The target is the bacterial CRISPR-associated endoribonuclease Cas6.

Target sequence: MFPPSDLHLYAVVFRLSALHPGAIPGDHGDQARAALFDLIQRGDFPLAQRLHDLNDHKPYTISLLEGGKRGADRALHFGTGITAHWRFTLLHEPAFEALLKRYLLSRELPHIRIGALEFAITDAFASGRSHPESGYTALADLQTRWNQATESLPPAFILEFCSPTGFNLGQDKTTGERRWRALPEPRLIFSALRKKWARLGGIDPGDDFDQWVEAHVEAEPMHLETRTVLVERRPLRGFVGRVRFRVRGDSKWWAVVHLLADLAFWTGIGYQTTRGMGQVRRISE

Starting minibinder sequence: MSKNQLLVIKMVFEDNEKPETAAHFALMVLKLKQKYIKKNSGDSEESKEMYDLVEDSKDEVDEANKEGKSPEAIEDVIEDVLDEFDEYMS

Backbone model:
Amino acid sequence: MFPPSDLHLYAVVFRLSALHPGAIPGDHGDQARAALFDLIQRGDFPLAQRLHDLNDHKPYTISLLEGGKRGADRALHFGTGITAHWRFTLLHEPAFEALLKRYLLSRELPHIRIGALEFAITDAFASGRSHPESGYTALADLQTRWNQATESLPPAFILEFCSPTGFNLGQDKTTGERRWRALPEPRLIFSALRKKWARLGGIDPGDDFDQWVEAHVEAEPMHLETRTVLVERRPLRGFVGRVRFRVRGDSKWWAVVHLLADLAFWTGIGYQTTRGMGQVRRISE
Amino acid sequence: MSKNQLLVIKMVFEDNEKPETAAHFALMVLKLKQKYIKKNSGDSEESKEMYDLVEDSKDEVDEANKEGKSPEAIEDVIEDVLDEFDEYMS
Repeated sequence: MFPPSDLHLYAVVFRLSALHPGAIPGDHGDQARAALFDLIQRGDFPLAQRLHDLNDHKPYTISLLEGGKRGADRALHFGTGITAHWRFTLLHEPAFEALLKRYLLSRELPHIRIGALEFAITDAFASGRSHPESGYTALADLQTRWNQATESLPPAFILEFCSPTGFNLGQDKTTGERRWRALPEPRLIFSALRKKWARLGGIDPGDDFDQWVEAHVEAEPMHLETRTVLVERRPLRGFVGRVRFRVRGDSKWWAVVHLLADLAFWTGIGYQTTRGMGQVRRISE
Repeated sequence: MSKNQLLVIKMVFEDNEKPETAAHFALMVLKLKQKYIKKNSGDSEESKEMYDLVEDSKDEVDEANKEGKSPEAIEDVIEDVLDEFDEYMS
């Protein structure tokens, strides 16, 4: 039989067409999140409520719309019929089923409302070959893909951080200040991905992995900048750009790093991935 | 087949090269159709016949996958069932 989790990971891209002119906030992560819940609740209202009420370990991520024109007001403007693409991921099989149920059983394709704008869905992609930001994988396939001799693995890879990425390190007990990191530190990246992997049902290498990453994985920024994004009306700093990661010395956990780099396509990295932050993809050299 | 059904088929089957992946999506679609029949159609003879057709189609998908048939062969099973379902609903 399949692994204890028969979990599949979904990256869905909708092509949207604006139904009327208007504008939405440039940082519309809250509005995009509301739109995803509206889509899910149309197929399974109790599920949407359970997902909405989660405080931690949310099994989805949401990107901002790609499309429209940014104005001097920092808003994203659309005219009627202007195309946008909207990516989100579902790490929870029943959530994807809820989307299909509504699509498959409905005579009318639901419109998507993001803020004050409504969009028609004109196309949908999940295959990876039809759209490079879409994809589908069984969780077990990610594990199996990297079960090979370490010496045959590429010694480096590139992650592109497509949206601002940062890490919430909790409050300093002495000062009460929120500790925040907006840098591509390998230990922060891969320890967070390791924990997400474990929560999805993957084999957790444990805290020794984090120490090993600190000692043996280097980040080489290729293009890196810091941006501020509004999330829940709070300004958060995050980095965007391309970072090369390279193993040095002991390579015993390098296959796990490759696994986690692939996982990041679906899970994102860092804080507020459910509101547009931390969207990443692997780039082949 | 409805326009929405065509979009779903395109979304999950287009460019799919693995029969096991096609089988996974096919079984998901068939499960959703069976749940719809059970919730919305009661115990009529027509509903039972459609439910049984969907059960037979699940077996057909499993056999196609085990025999290593193409993803397109699995997609064809789904298209046939969706066409039958449209007639059932009309």

Every structure and effect on binding described here is computed, not measured in an experiment.

Is N4Q predicted to raise affinity? Asn4, in the binder's first helix, hydrogen-bonds to the backbone of target Tyr103 and Ser106.

Result: No, predicted affinity falls, and the starting design remains the reference. Gln4 lies against target Tyr103, Arg107 and Glu108, bonding to the backbone of the last two. The longer side chain may fit this corner less well.

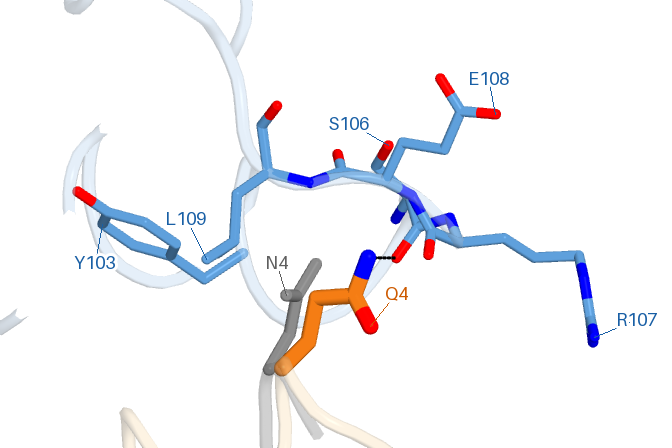
N4Q beside target Tyr103 and Ser106 to Leu109, with the old side chain gray, the new one orange and target residues blue. Each close-up shows one of several predicted models, with close polar atoms joined by dashes; the text counts only contacts that most of the models share.

Is K31H worth making in round two? Lys31, in the binder's second helix, forms a salt bridge with target Glu97.

Result: Probably not; binding is predicted to fall sharply. No reliable bound arrangement emerges. Histidine, shorter and mostly uncharged, presumably cannot sustain the bridge.

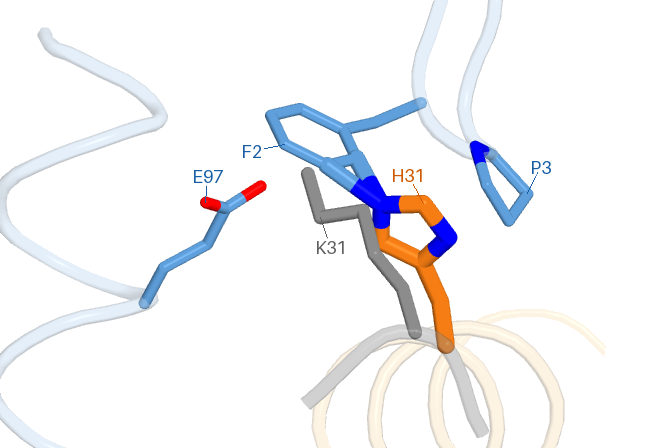
K31H with target Phe2, Pro3 and Glu97.

Does V8F bring stronger predicted binding than the reference? Binder Val8 rests on target Leu100 and Tyr103.

Result: No, modelled binding weakens. Phe8 keeps Leu100 but trades Tyr103 for Leu104 on the target. The patch is hydrophobic, yet a rigid ring may be the wrong shape for it.

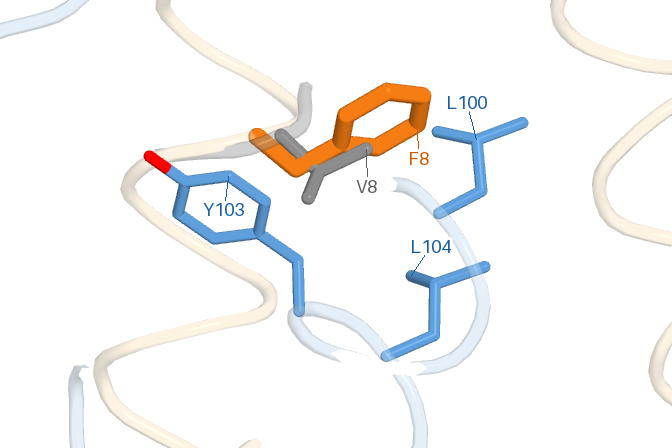
V8F with target Leu100, Tyr103 and Leu104.

True or false: L7I weakens predicted binding. Binder Leu7 only grazes target Leu109 and Asp123.

Result: True, it is expected to be weaker. Ile7 meets target Tyr103 instead. Branching next to the backbone may suit this helical position poorly.

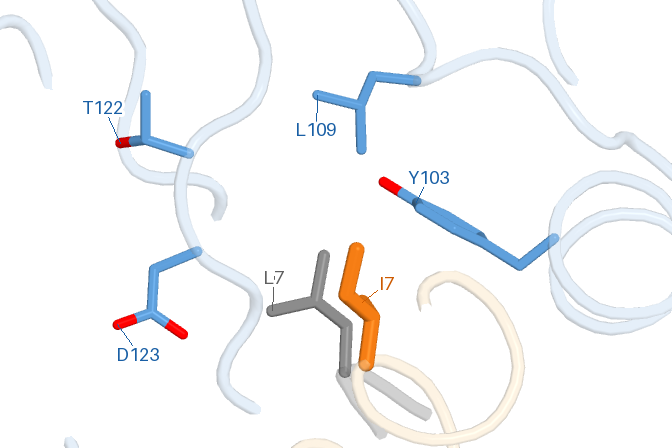
L7I with target Tyr103, Leu109, Thr122 and Asp123.

Is N4A a gain in modelled affinity? It removes binder Asn4's hydrogen bonds to the backbone of target Tyr103 and Ser106.

Result: Yes, predicted affinity improves, and this design becomes the reference. Ala4 simply sits against target Tyr103. A small, helix-favoring residue seems to serve better here than either amide.

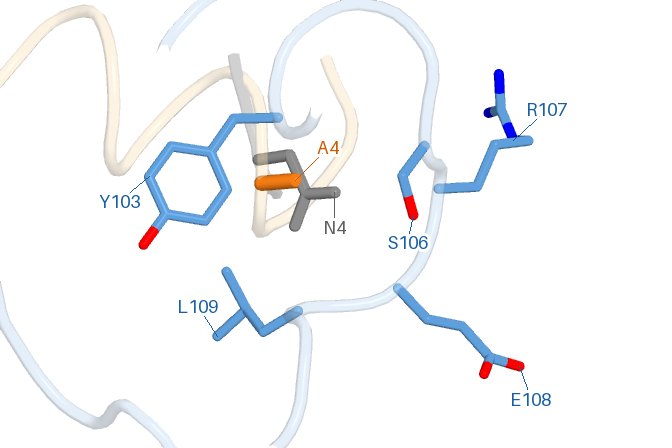
N4A with target Tyr103 and Ser106 to Leu109.

What about M28A: worth it? Binder Met28 lies across target Glu93, Phe96, Glu97 and Leu100.

Result: Probably not; a large loss of binding is predicted. The model finds no convincing complex. Alanine likely leaves a hollow where methionine covered the target helix.

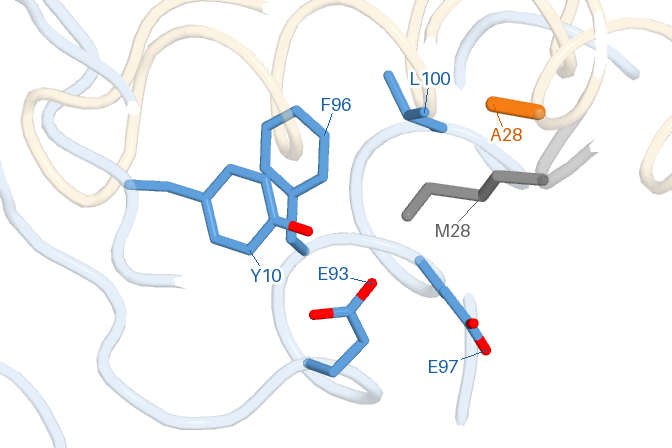
M28A, overlaid on the earlier design's pose, with target Tyr10, Glu93, Phe96, Glu97 and Leu100.

Does H24L outdo the reference in predicted binding? Binder His24 touches target His8 and Tyr136 and hydrogen-bonds to Tyr10 and Glu93.

Result: No, computed binding weakens greatly. The binder's placement becomes uncertain. Leucine offers no side-chain hydrogen bonds, which these polar neighbors probably need.

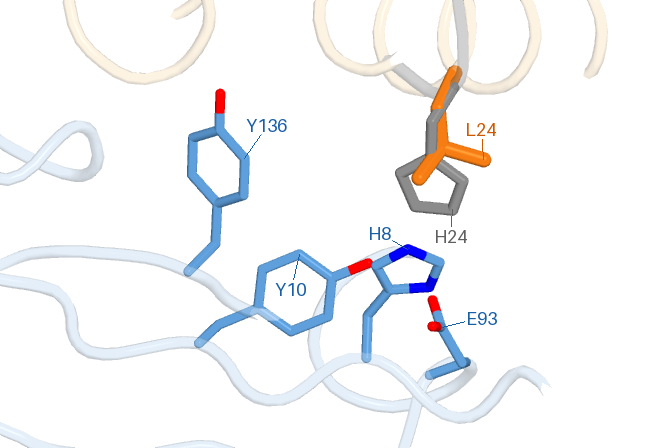
H24L with target His8, Tyr10, Glu93 and Tyr136.

True or false: A4P, L7S and D15M together weaken predicted binding. Binder Ala4 contacts target Tyr103, and binder Asp15 contacts target Arg129. In this reference, binder Leu7 rests on target Leu109, Asp123 and Ala124.

Result: True, it is predicted to be much weaker. No dependable pose remains. Proline may distort the helix, serine offers less surface and methionine removes a charge near arginine, but their effects cannot be separated.

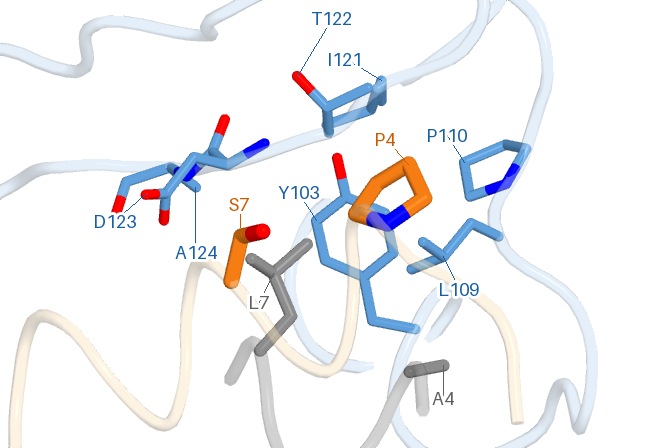
A4P and L7S, overlaid on the earlier pose, with target Tyr103, Leu109, Pro110 and Ile121 to Ala124.

Is V29T expected to increase affinity? Binder Val29 leans on target Leu104.

Result: No, predicted affinity drops steeply. Thr29 still touches that leucine, but binder Leu32 loses it. Threonine is nearly valine's shape, so its hydroxyl is probably unwelcome in this oily spot.

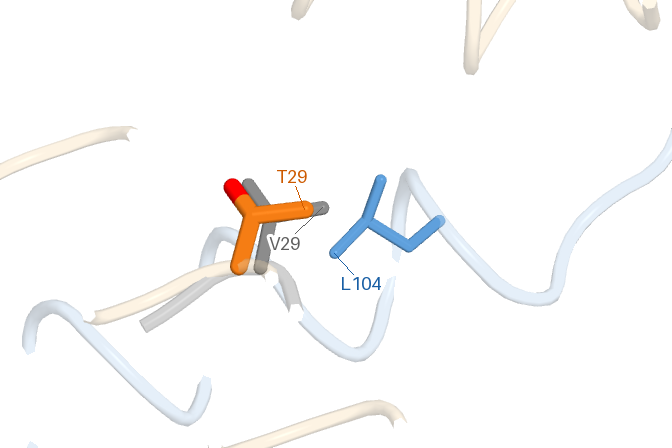
V29T with target Leu104.

Are K3P, K10N and V29I worth making together? Binder Lys3 brushes target Leu109, binder Lys10 forms a salt bridge with target Asp123, and binder Val29 meets target Leu104.

Result: Probably not; predicted binding falls a long way. Pro3 rests on target Leu109, but Asn10 and Ile29 hold no lasting contact, and binder Leu32 leaves target Leu104. The lost salt bridge may matter, though this round cannot assign blame.

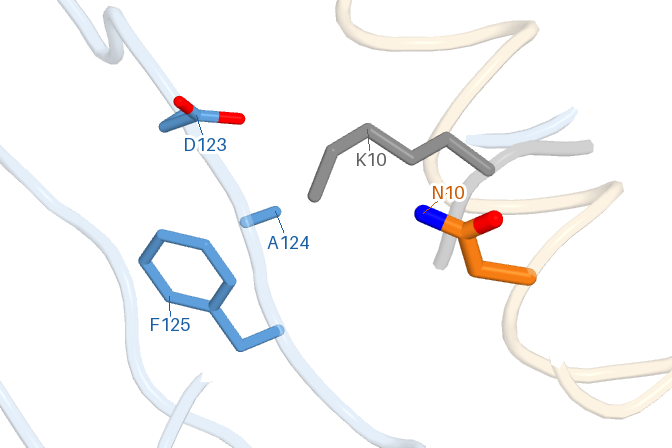
K10N with target Asp123, Ala124 and Phe125.

Does V29I alone give stronger predicted binding than the reference? Again, binder Val29's partner is target Leu104.

Result: Yes, stronger binding is predicted, and Ile29 joins Ala4 in the reference. It keeps the same partner, and its extra carbon plausibly fills the space better. A helpful change can thus hide in a losing combination.

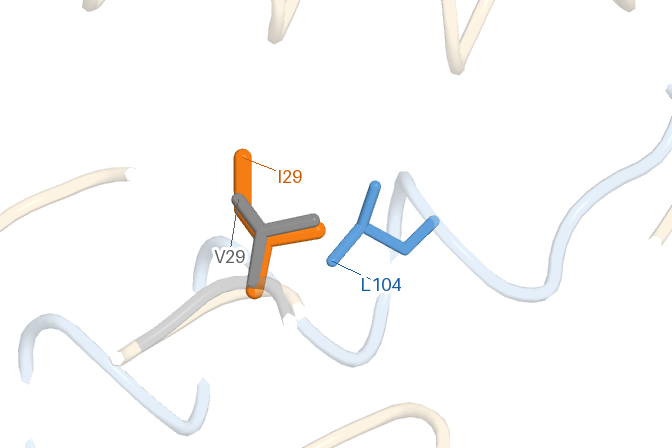
V29I with target Leu104.

True or false: combining K3Y, V8E and N16Y lowers predicted binding. Binder Val8 now sits against target Leu100, Tyr103 and Leu104, while binder Lys3 and Asn16 skim target Arg107 and Ser127, respectively.

Result: True, modelled binding becomes far weaker. No trustworthy complex is found. Burying glutamate among hydrophobic residues is a likely cost, although the tyrosines could contribute.

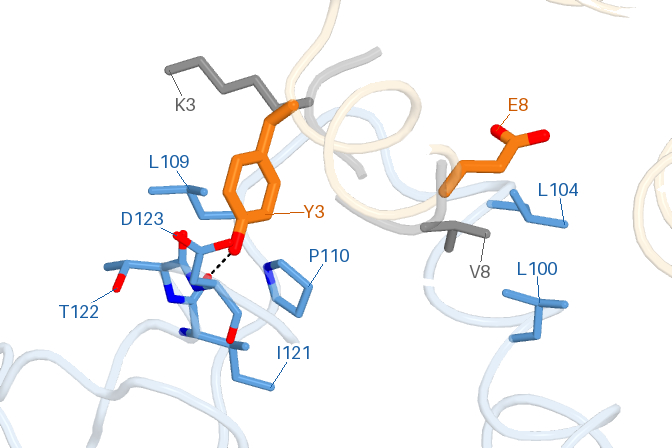
V8E and K3Y with target Leu100, Leu104, Leu109, Pro110 and Ile121 to Asp123.

Do L7Q, V8L and N16Q add up to a gain in predicted affinity? Binder Leu7 contacts target Leu109, Asp123 and Ala124; binder Val8 covers target Leu100, Tyr103 and Leu104; binder Asn16 hardly reaches target Ser127.

Result: Yes, computed affinity improves, and all three enter the reference. Gln7 keeps leucine's partners and adds hydrogen bonds to target Tyr103 and the Ile121 backbone. Leu8 covers the same patch as valine, and Gln16 stays peripheral. Nearby, binder Lys3 gains a backbone bond to target Arg107, and binder Met11 shifts from target Phe96 to Tyr103. Glutamine's bonds and leucine's flexible bulk may both help, but neither is tested alone.

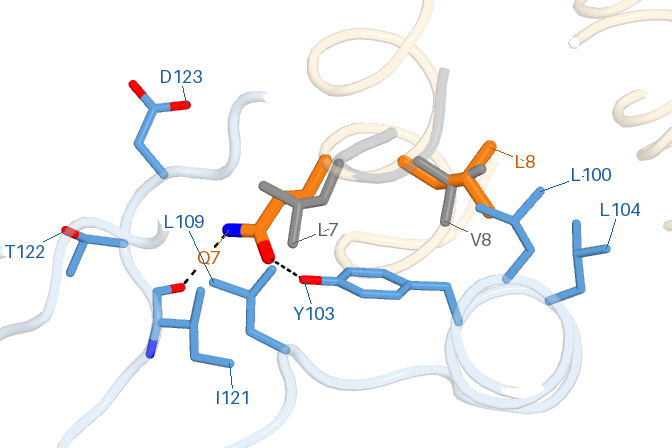
L7Q and V8L with target Leu100, Tyr103, Leu104, Leu109 and Ile121 to Asp123.

Would E17M be worthwhile? Glu17, in a binder loop, forms a salt bridge with target Arg129.

Result: Probably not; binding is predicted to decline. Met17 makes only glancing contact with target Ser127 and Arg129. Binder Glu14 gains hydrogen bonds there, apparently too little to replace the charge pair.

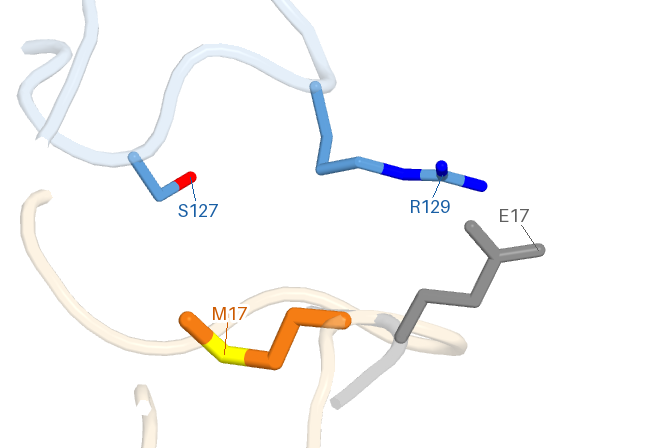
E17M with target Ser127 and Arg129.

Does K3P by itself strengthen predicted binding over the reference? Binder Lys3 touches target Leu109 and bonds backbone to backbone with target Arg107.

Result: No; predicted binding about matches the reference, which stays. Pro3 keeps the Leu109 contact and loses the backbone bond, perhaps offset by a new salt bridge from binder Asp86 to target Arg107. This casts more suspicion on K10N in round ten, though it is never isolated.

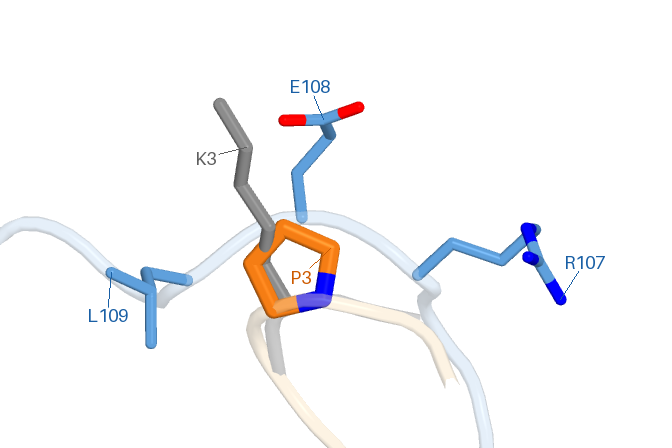
K3P with target Arg107, Glu108 and Leu109.

The best design comes from round thirteen, carries N4A, L7Q, V8L, N16Q and V29I, and is predicted to bind far better than the start.

Final sequence: MSKAQLQLIKMVFEDQEKPETAAHFALMILKLKQKYIKKNSGDSEESKEMYDLVEDSKDEVDEANKEGKSPEAIEDVIEDVLDEFDEYMS

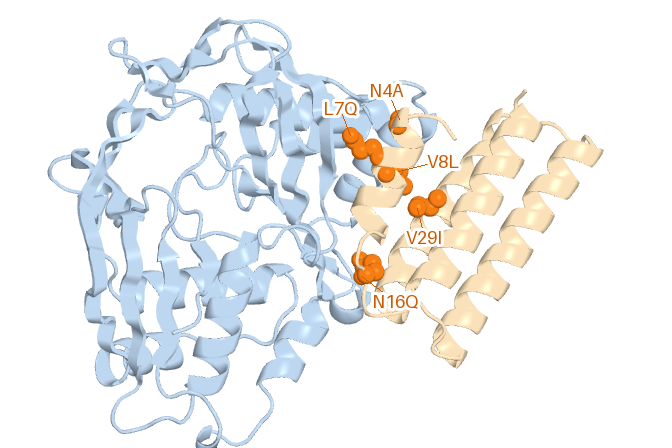
The final complex, with the target pale blue, the binder pale orange and side chains that differ from the start as orange spheres.

What does this target want from a binder? The predictions favor hydrophobic cover for the target helix bearing Phe96, Leu100 and Leu104, supplied by binder Leu8, Met28, Ile29 and Leu32, alongside the untested Phe25. Around that core, they favor a small binder residue at position 4, hydrogen bonding from His24 and probably Gln7, and complementary charges: binder Lys31 with target Glu97, binder Glu17 with target Arg129 and, less certainly, binder Lys10 with target Asp123.

They disfavor shrinking binder Met28, making position 29 polar, replacing His24 with leucine, branching position 7 near the backbone, placing phenylalanine or probably a charge at position 8, and giving up those salt bridges.